# Side-chain changes in a minibinder against a DUF7344 domain-containing protein

Target, a DUF7344 domain-containing protein: MGTDQPPDTSAVFELLTDARRRYVLHHLRQSREPVDVDDLAEAIVEWEADSEPQVELDDVRAALYHVHLPKLDDASIVDFERGPGTVSLCGNLEVVEPYLEMTDDD

Starting minibinder: SPAGRRARQRQLLRDLLPVLQGDARRSFEEVRRRHPGSPRLREAERIVRELAAEAERAQEAIENSENLKDAFDKLVEFRRPLVALRALV

Predicted starting complex, target first:
Amino acid sequence: MGTDQPPDTSAVFELLTDARRRYVLHHLRQSREPVDVDDLAEAIVEWEADSEPQVELDDVRAALYHVHLPKLDDASIVDFERGPGTVSLCGNLEVVEPYLEMTDDD
Amino acid sequence: SPAGRRARQRQLLRDLLPVLQGDARRSFEEVRRRHPGSPRLREAERIVRELAAEAERAQEAIENSENLKDAFDKLVEFRRPLVALRALV
């Protein structure tokens, strides 16, 4: 049985050093409902298009499914449901929010 | 309030930097314990000097930046040598 202990300061910082993870959280803050991971992947491709013209949708989707969303889910910052392929914000968002506010200008 | 938000953000970064520096110190001590007299220890010593310089820059940014994202980015830069130091353990 896992604990709902919030991540410590260093762990929170590490989660937020990756721009895609920050983008995911900014995007989810604007949503009232769980977001389809495929839609998130498309949004990231569009967001990165100017600086990363060779980014591929399949690569972004794989990174979301296997790296980014599991990390955020393990920290209880998002609720990632692999079956339906959806993600929503979860209870530990408040721990990351001050950092996220600092990076709103991304 | 915007001023209140900025003050909280600044304090958050003020609290974060010592945590990262503590991690660096613990990693360095572990390299010294595991690899005495080793080229790994000499490299760790070099990285610790780099981390000290980065910490000074980060501290200045934390105290003086109008946009705390700049200070946050300086802490991200601090992370690179920290990760390199951890790899020497």

All structures, and all effects of changes on binding, were computed rather than measured.

## V76I

Val76, in binder helix 3, lay against target Phe13 and was changed to isoleucine. Predicted affinity was essentially unchanged, and the starting design remained the running best. Ile76 kept the same partner, while binder Phe72 lost contact with target Leu16. The extra carbon apparently added little useful packing.

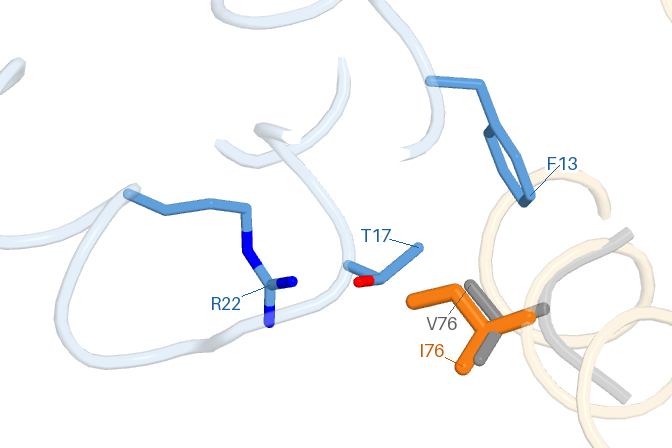
V76I near target Phe13, Thr17 and Arg22, with the old side chain gray, the new one orange and target residues blue. In every panel, a dashed line is a polar contact in that particular model; only those that persist from model to model count as bonds in the text.

## F72W

Binder Phe72, in helix 3, contacted target Phe13, Leu16, Tyr99 and Thr103 and was enlarged to tryptophan. The variant scored level with the running best and was not kept. Trp72 touched the same residues, and binder Arg86 gained a salt bridge to target Glu14. This largely nonpolar site seemed to accept a bigger ring without rewarding it.

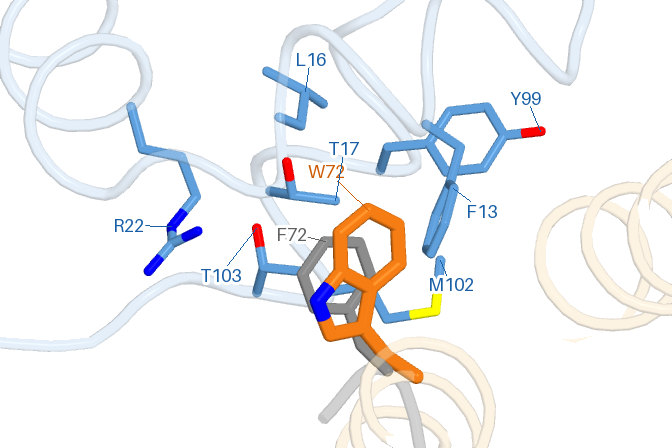
F72W among target Phe13, Leu16, Tyr99 and Thr103.

## K69R

Arginine replaced Lys69, a helix 3 residue that rested on target Thr103. Predicted affinity increased, and the variant became the running best. Arg69 retained Thr103 and formed salt bridges with target Asp105 and Asp106, in the terminal loop. Its longer side chain and broad guanidinium group probably engaged these carboxylates better than lysine could, outweighing any repulsion from nearby target Arg22.

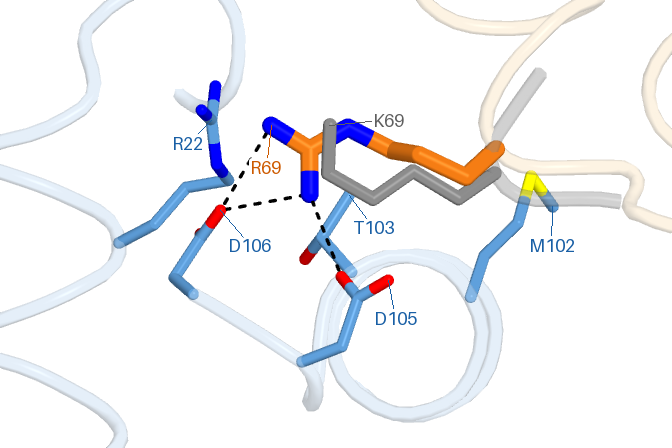
K69R with target Arg22, Thr103, Asp105 and Asp106.

## Q9V

Gln9, in binder helix 1, packed against target Met102 and was changed to valine. Predicted affinity fell sharply, so glutamine stayed. Val9 touched target Pro98 as well as Met102, but binder Leu20 lost target Phe13 and binder Val76 lost target Thr17. These distant losses suggested a shift in how the binder sat, and a nonpolar group may have been ill suited to a position near target Glu101.

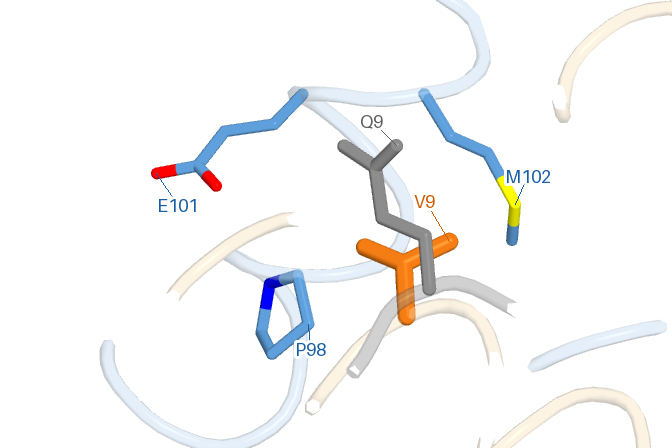
Q9V beside target Pro98, Glu101 and Met102.

## R69Y

Binder Arg69, which touched target Thr103 and paired with Asp105 and Asp106, was changed to tyrosine. The variant scored far below the running best and was discarded. Tyr69 lay against target Met102 and Thr103 without the salt bridges, and binder Val76 lost target Thr17. Aromatic packing was apparently a poor substitute for positive charge beside the acidic loop.

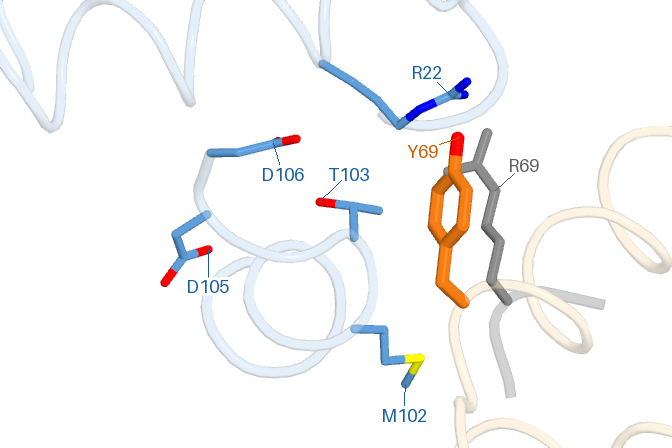
R69Y near target Met102, Thr103, Asp105 and Asp106.

## L75Q

In binder helix 3, Leu75 contacted target Phe13 and was changed to glutamine. This change was predicted to destabilize the complex and was not retained. Gln75 still reached Phe13, so the difference probably lay in chemistry: a polar amide is costlier to bury against a phenyl ring than a hydrocarbon is.

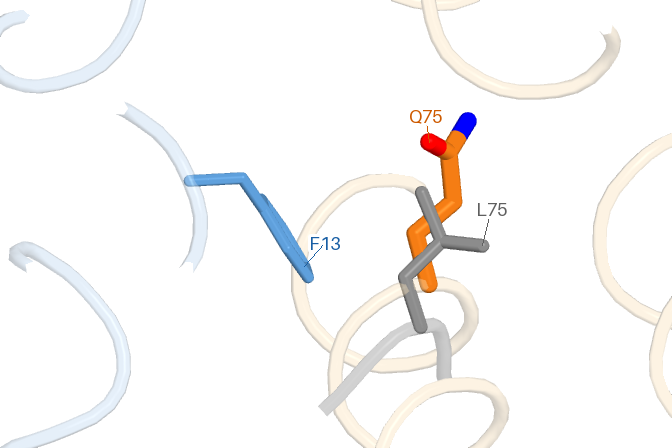
L75Q next to target Phe13.

## L20D

Aspartate was substituted for Leu20, which met target Phe13 from binder helix 1. Predicted affinity held roughly steady, and leucine was retained. Asp20 left Phe13 and only grazed target Ser10. Elsewhere, binder Gln9 gained a hydrogen bond to target Glu101, binder Leu16 reached Ser10, and binder Arg79 hydrogen-bonded to the Ser10 backbone. These additions may have offset the lost packing.

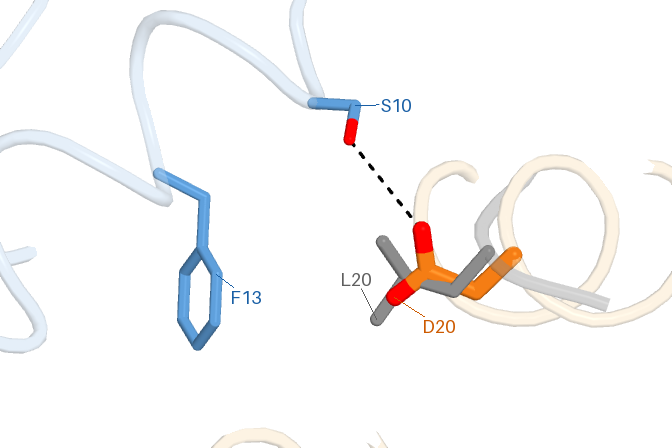
L20D with target Ser10 and Phe13.

## Q9L

Binder Gln9, the helix 1 neighbor of target Met102, was changed to leucine. A large decrease in predicted affinity followed, and the change was dropped. The binder could not be placed reliably, leaving no new contacts to interpret. Since leucine is close to glutamine in size and favors helices, its result, like that of valine, pointed to a need for polarity here.

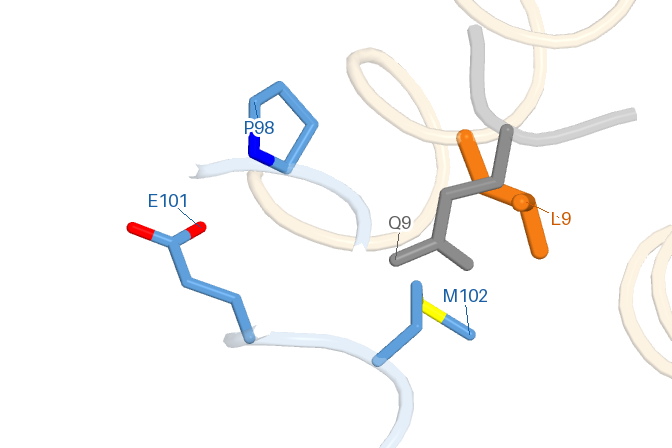
Q9L beside target Pro98, Glu101 and Met102.

## A52P

Ala52, in binder helix 2, had no consistent contact with the target and was changed to proline. The variant performed much like the running best in silico and was not adopted. Pro52 also stayed clear of the target, which probably explained the indifference, although proline generally disrupts helices.

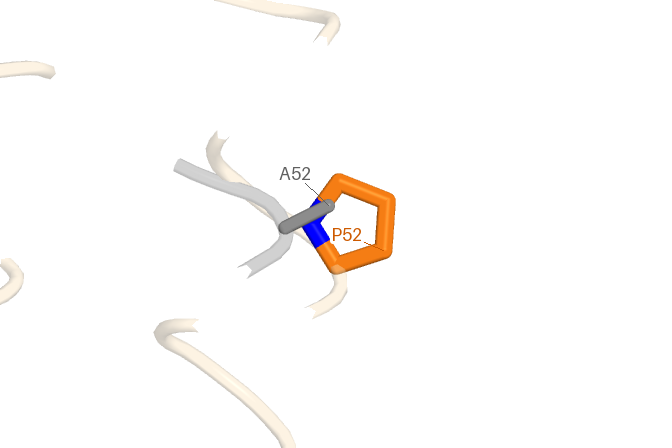
A52P, with no target residue close enough to be drawn.

## F72A

Changing binder Phe72 to alanine removed the ring that contacted target Phe13, Leu16, Tyr99 and Thr103. Predicted affinity decreased steeply, so phenylalanine stayed. The variant yielded no dependable model of the complex. A methyl group was presumably too small to span the target helices bearing Phe13 and Thr103, as phenylalanine and tryptophan had done.

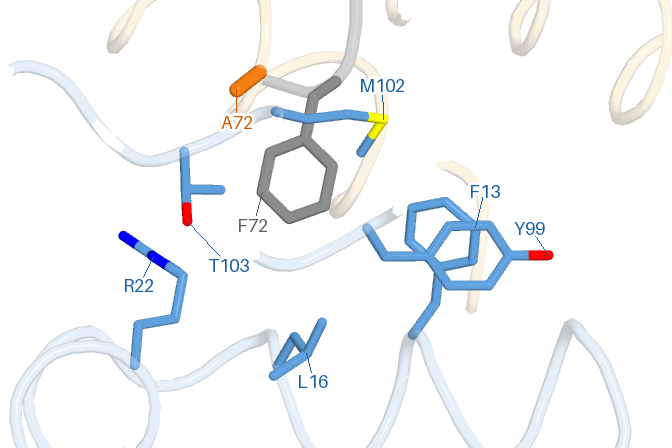
F72A among target Phe13, Leu16, Tyr99 and Thr103.

## L75E

Glutamate took the place of binder Leu75, which lay against target Phe13. The variant underperformed the running best in silico and was set aside. Glu75 maintained the contact, as glutamine had. With neutral and charged replacements both disfavored, the likely cause was the loss of nonpolar surface against the ring.

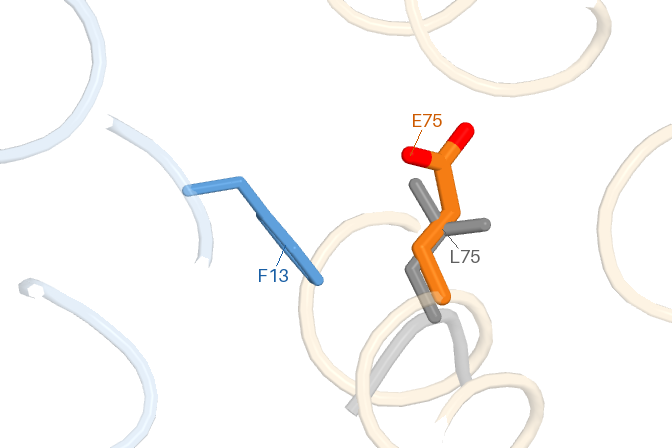
L75E next to target Phe13.

## Q9H and V76G

Binder Gln9, which touched target Met102, became histidine, and binder Val76, which touched target Phe13 and Thr17, became glycine. Together they left predicted affinity about the same, and neither was carried forward.

His9 packed against target Glu101 and Met102 and hydrogen-bonded to Glu101, whereas Gly76 barely reached its partners. Binder Leu20 gained target Ser10 and binder Phe72 gained Thr17, but binder Arg79 lost Phe13 and its salt bridge to target Glu14. The result was compatible with a polar preference at position 9, although opposing effects of the changes could not be excluded.

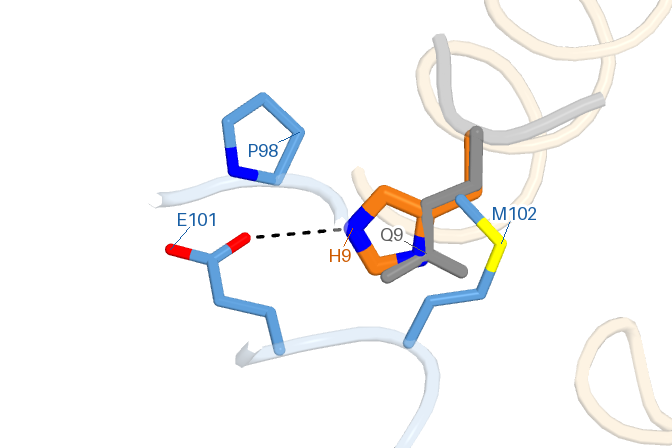
Q9H beside target Pro98, Glu101 and Met102.

## R5Q and R79H

Arg5, in binder helix 1, only brushed target Glu101 and was changed to glutamine. Arg79, in helix 3, contacted target Phe13 and Thr17, formed a salt bridge with Glu14, and was changed to histidine. The pair was predicted to stabilize the complex, and this variant became the running best.

Gln5 remained marginal, while His79 packed against Phe13, Glu14 and Thr17 without the salt bridge. Binder Leu12 gained target Met102, and binder Phe72 lost target Tyr99. Glu14 now paired with binder Arg86 but also lay near the like-charged binder Asp23. The compact imidazole may have fitted the target helix well, but neither change was tested alone, so neither could be credited.

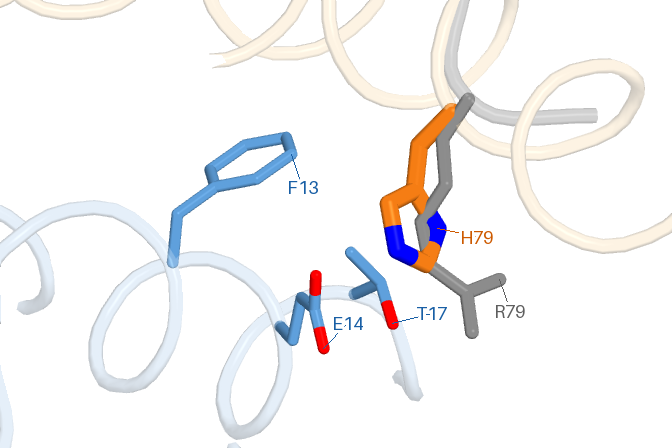
R79H with target Phe13, Glu14 and Thr17.

## F72L

Binder Phe72, now touching target Phe13, Leu16, Arg22, Met102 and Thr103, was changed to leucine. Predicted affinity fell, and the change was rejected. Leu72 reached only Phe13 and Met102. Binder Leu12 also lost Met102, and binder Arg69 lost its salt bridge to target Asp105. Taken with the alanine and tryptophan variants, this suggested that the site needed the reach of an aromatic ring as well as hydrophobicity.

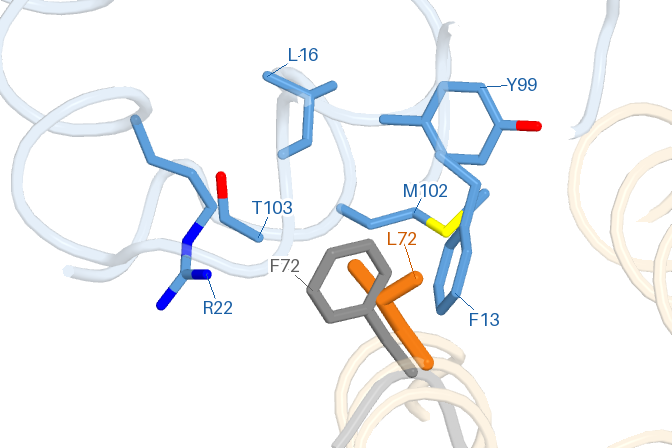
F72L among target Phe13, Leu16, Arg22, Met102 and Thr103.

## R86F

Arg86, near the end of binder helix 3, formed a salt bridge with target Glu14 and was changed to phenylalanine. The variant scored above the running best and replaced it. Phe86 made no persistent target contact. However, binder Asp23 no longer lay close to Glu14 and gained a hydrogen bond to target Ser10, which binder Leu20 also reached. The benefit was therefore probably indirect, with helix 1 settling more favorably once the salt bridge was gone.

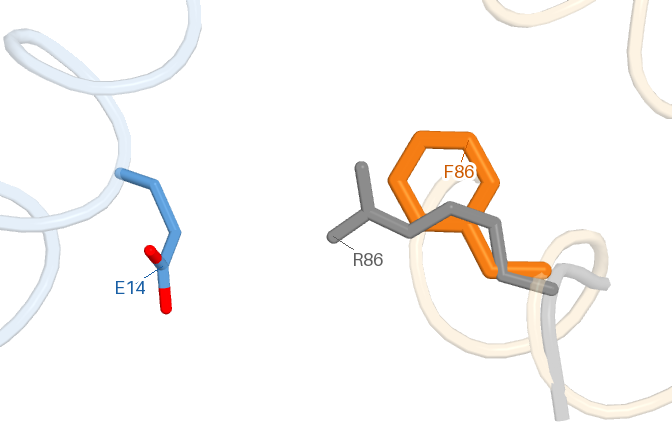
R86F with target Glu14.

## L13G

Leu13, in binder helix 1, rested on target Met102 and was changed to glycine. The change was predicted to destabilize the complex severely and was not kept. No reliable binding arrangement emerged. Glycine both removes the side chain that covered the methionine and tends to weaken helices, and either effect could have been responsible.

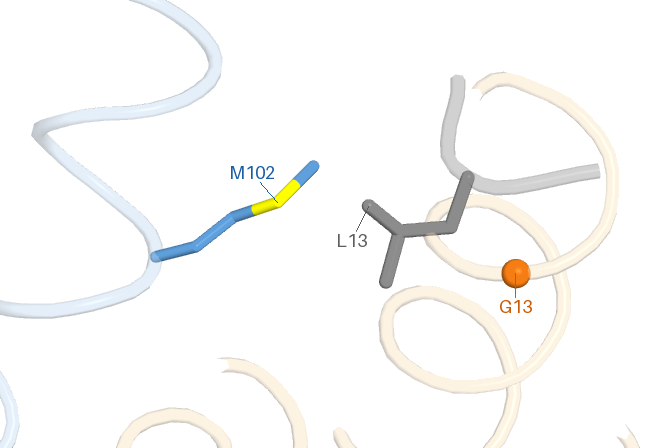
L13G next to target Met102.

## R69Y

Tyrosine was introduced at binder position 69 of the updated running best, where arginine still touched target Thr103 and paired with Asp105 and Asp106. Predicted affinity again dropped substantially, and arginine stayed. Tyr69 kept Thr103 and this time hydrogen-bonded to target Arg22. Even with that bond and the like-charge pairing removed, it apparently could not make up for the missing salt bridges.

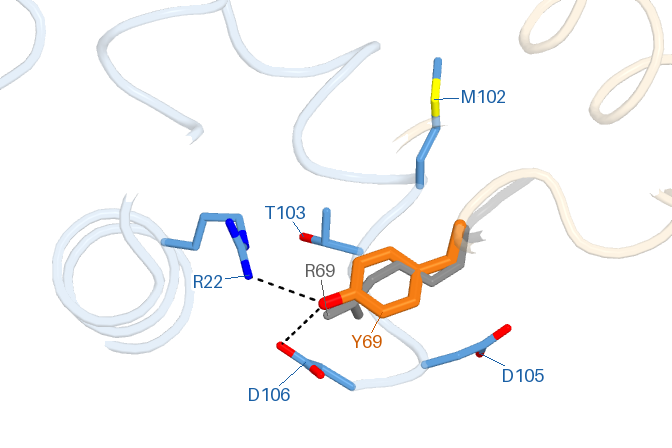
R69Y near target Arg22, Thr103, Asp105 and Asp106.

## L20V

Binder Leu20, by now in contact with target Ser10 and Phe13, was shortened to valine. The variant scored below the running best and was not adopted. Val20 kept Phe13 but lost Ser10. Reduced reach or valine's weaker helix preference may have mattered. Because aspartate had been tolerated in an earlier design, with new contacts elsewhere, the result did not establish a strict need for leucine.

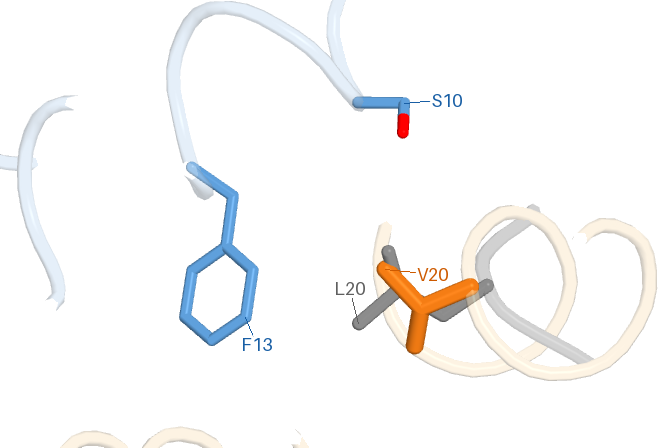
L20V with target Ser10 and Phe13.

## Final design

The best design overall carried R5Q, K69R, R79H and R86F. It scored far above the starting design, and its interface was modelled with confidence.

Final minibinder: SPAGQRARQRQLLRDLLPVLQGDARRSFEEVRRRHPGSPRLREAERIVRELAAEAERAQEAIENSENLRDAFDKLVEFHRPLVALFALV

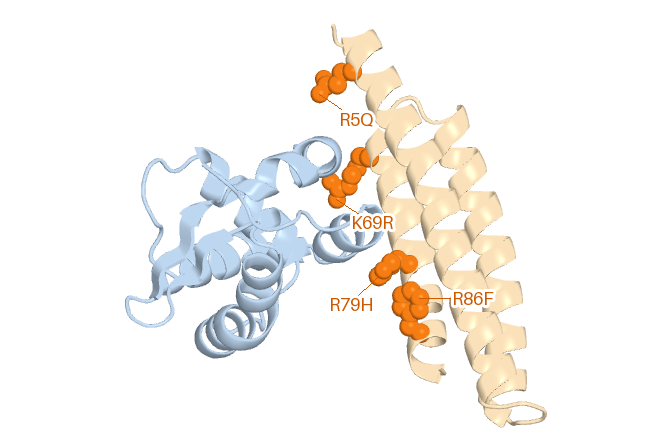
The final complex, with the target pale blue, the binder pale orange and side chains that differ from the start shown as orange spheres.

## What the target wants from a binder

The predictions favored a mostly nonpolar face, formed by binder helices 1 and 3, covering target Phe13 and Met102. Binder position 72 spanned both and needed a large aromatic side chain, either phenylalanine or tryptophan. Around Phe13, leucine was preferred to polar residues at binder position 75 and to valine at position 20, while position 76 accepted valine or isoleucine. Against Met102, leucine was strongly favored over glycine at binder position 13. Binder Leu12 and Leu16 completed this face but were not varied.

At the margins, the predictions favored arginine at binder position 69, facing target Asp105 and Asp106, and a polar residue such as glutamine at position 9, near target Glu101 and Met102. Salt bridges to target Glu14 appeared dispensable: the best design had histidine at position 79, introduced together with Gln5, and phenylalanine at position 86, with binder Asp23 hydrogen-bonded to target Ser10.

On these predictions, the binder changes most worth avoiding were valine or leucine at position 9, glycine at 13, tyrosine at 69 and alanine at 72, followed by leucine at 72, glutamine or glutamate at 75 and valine at 20.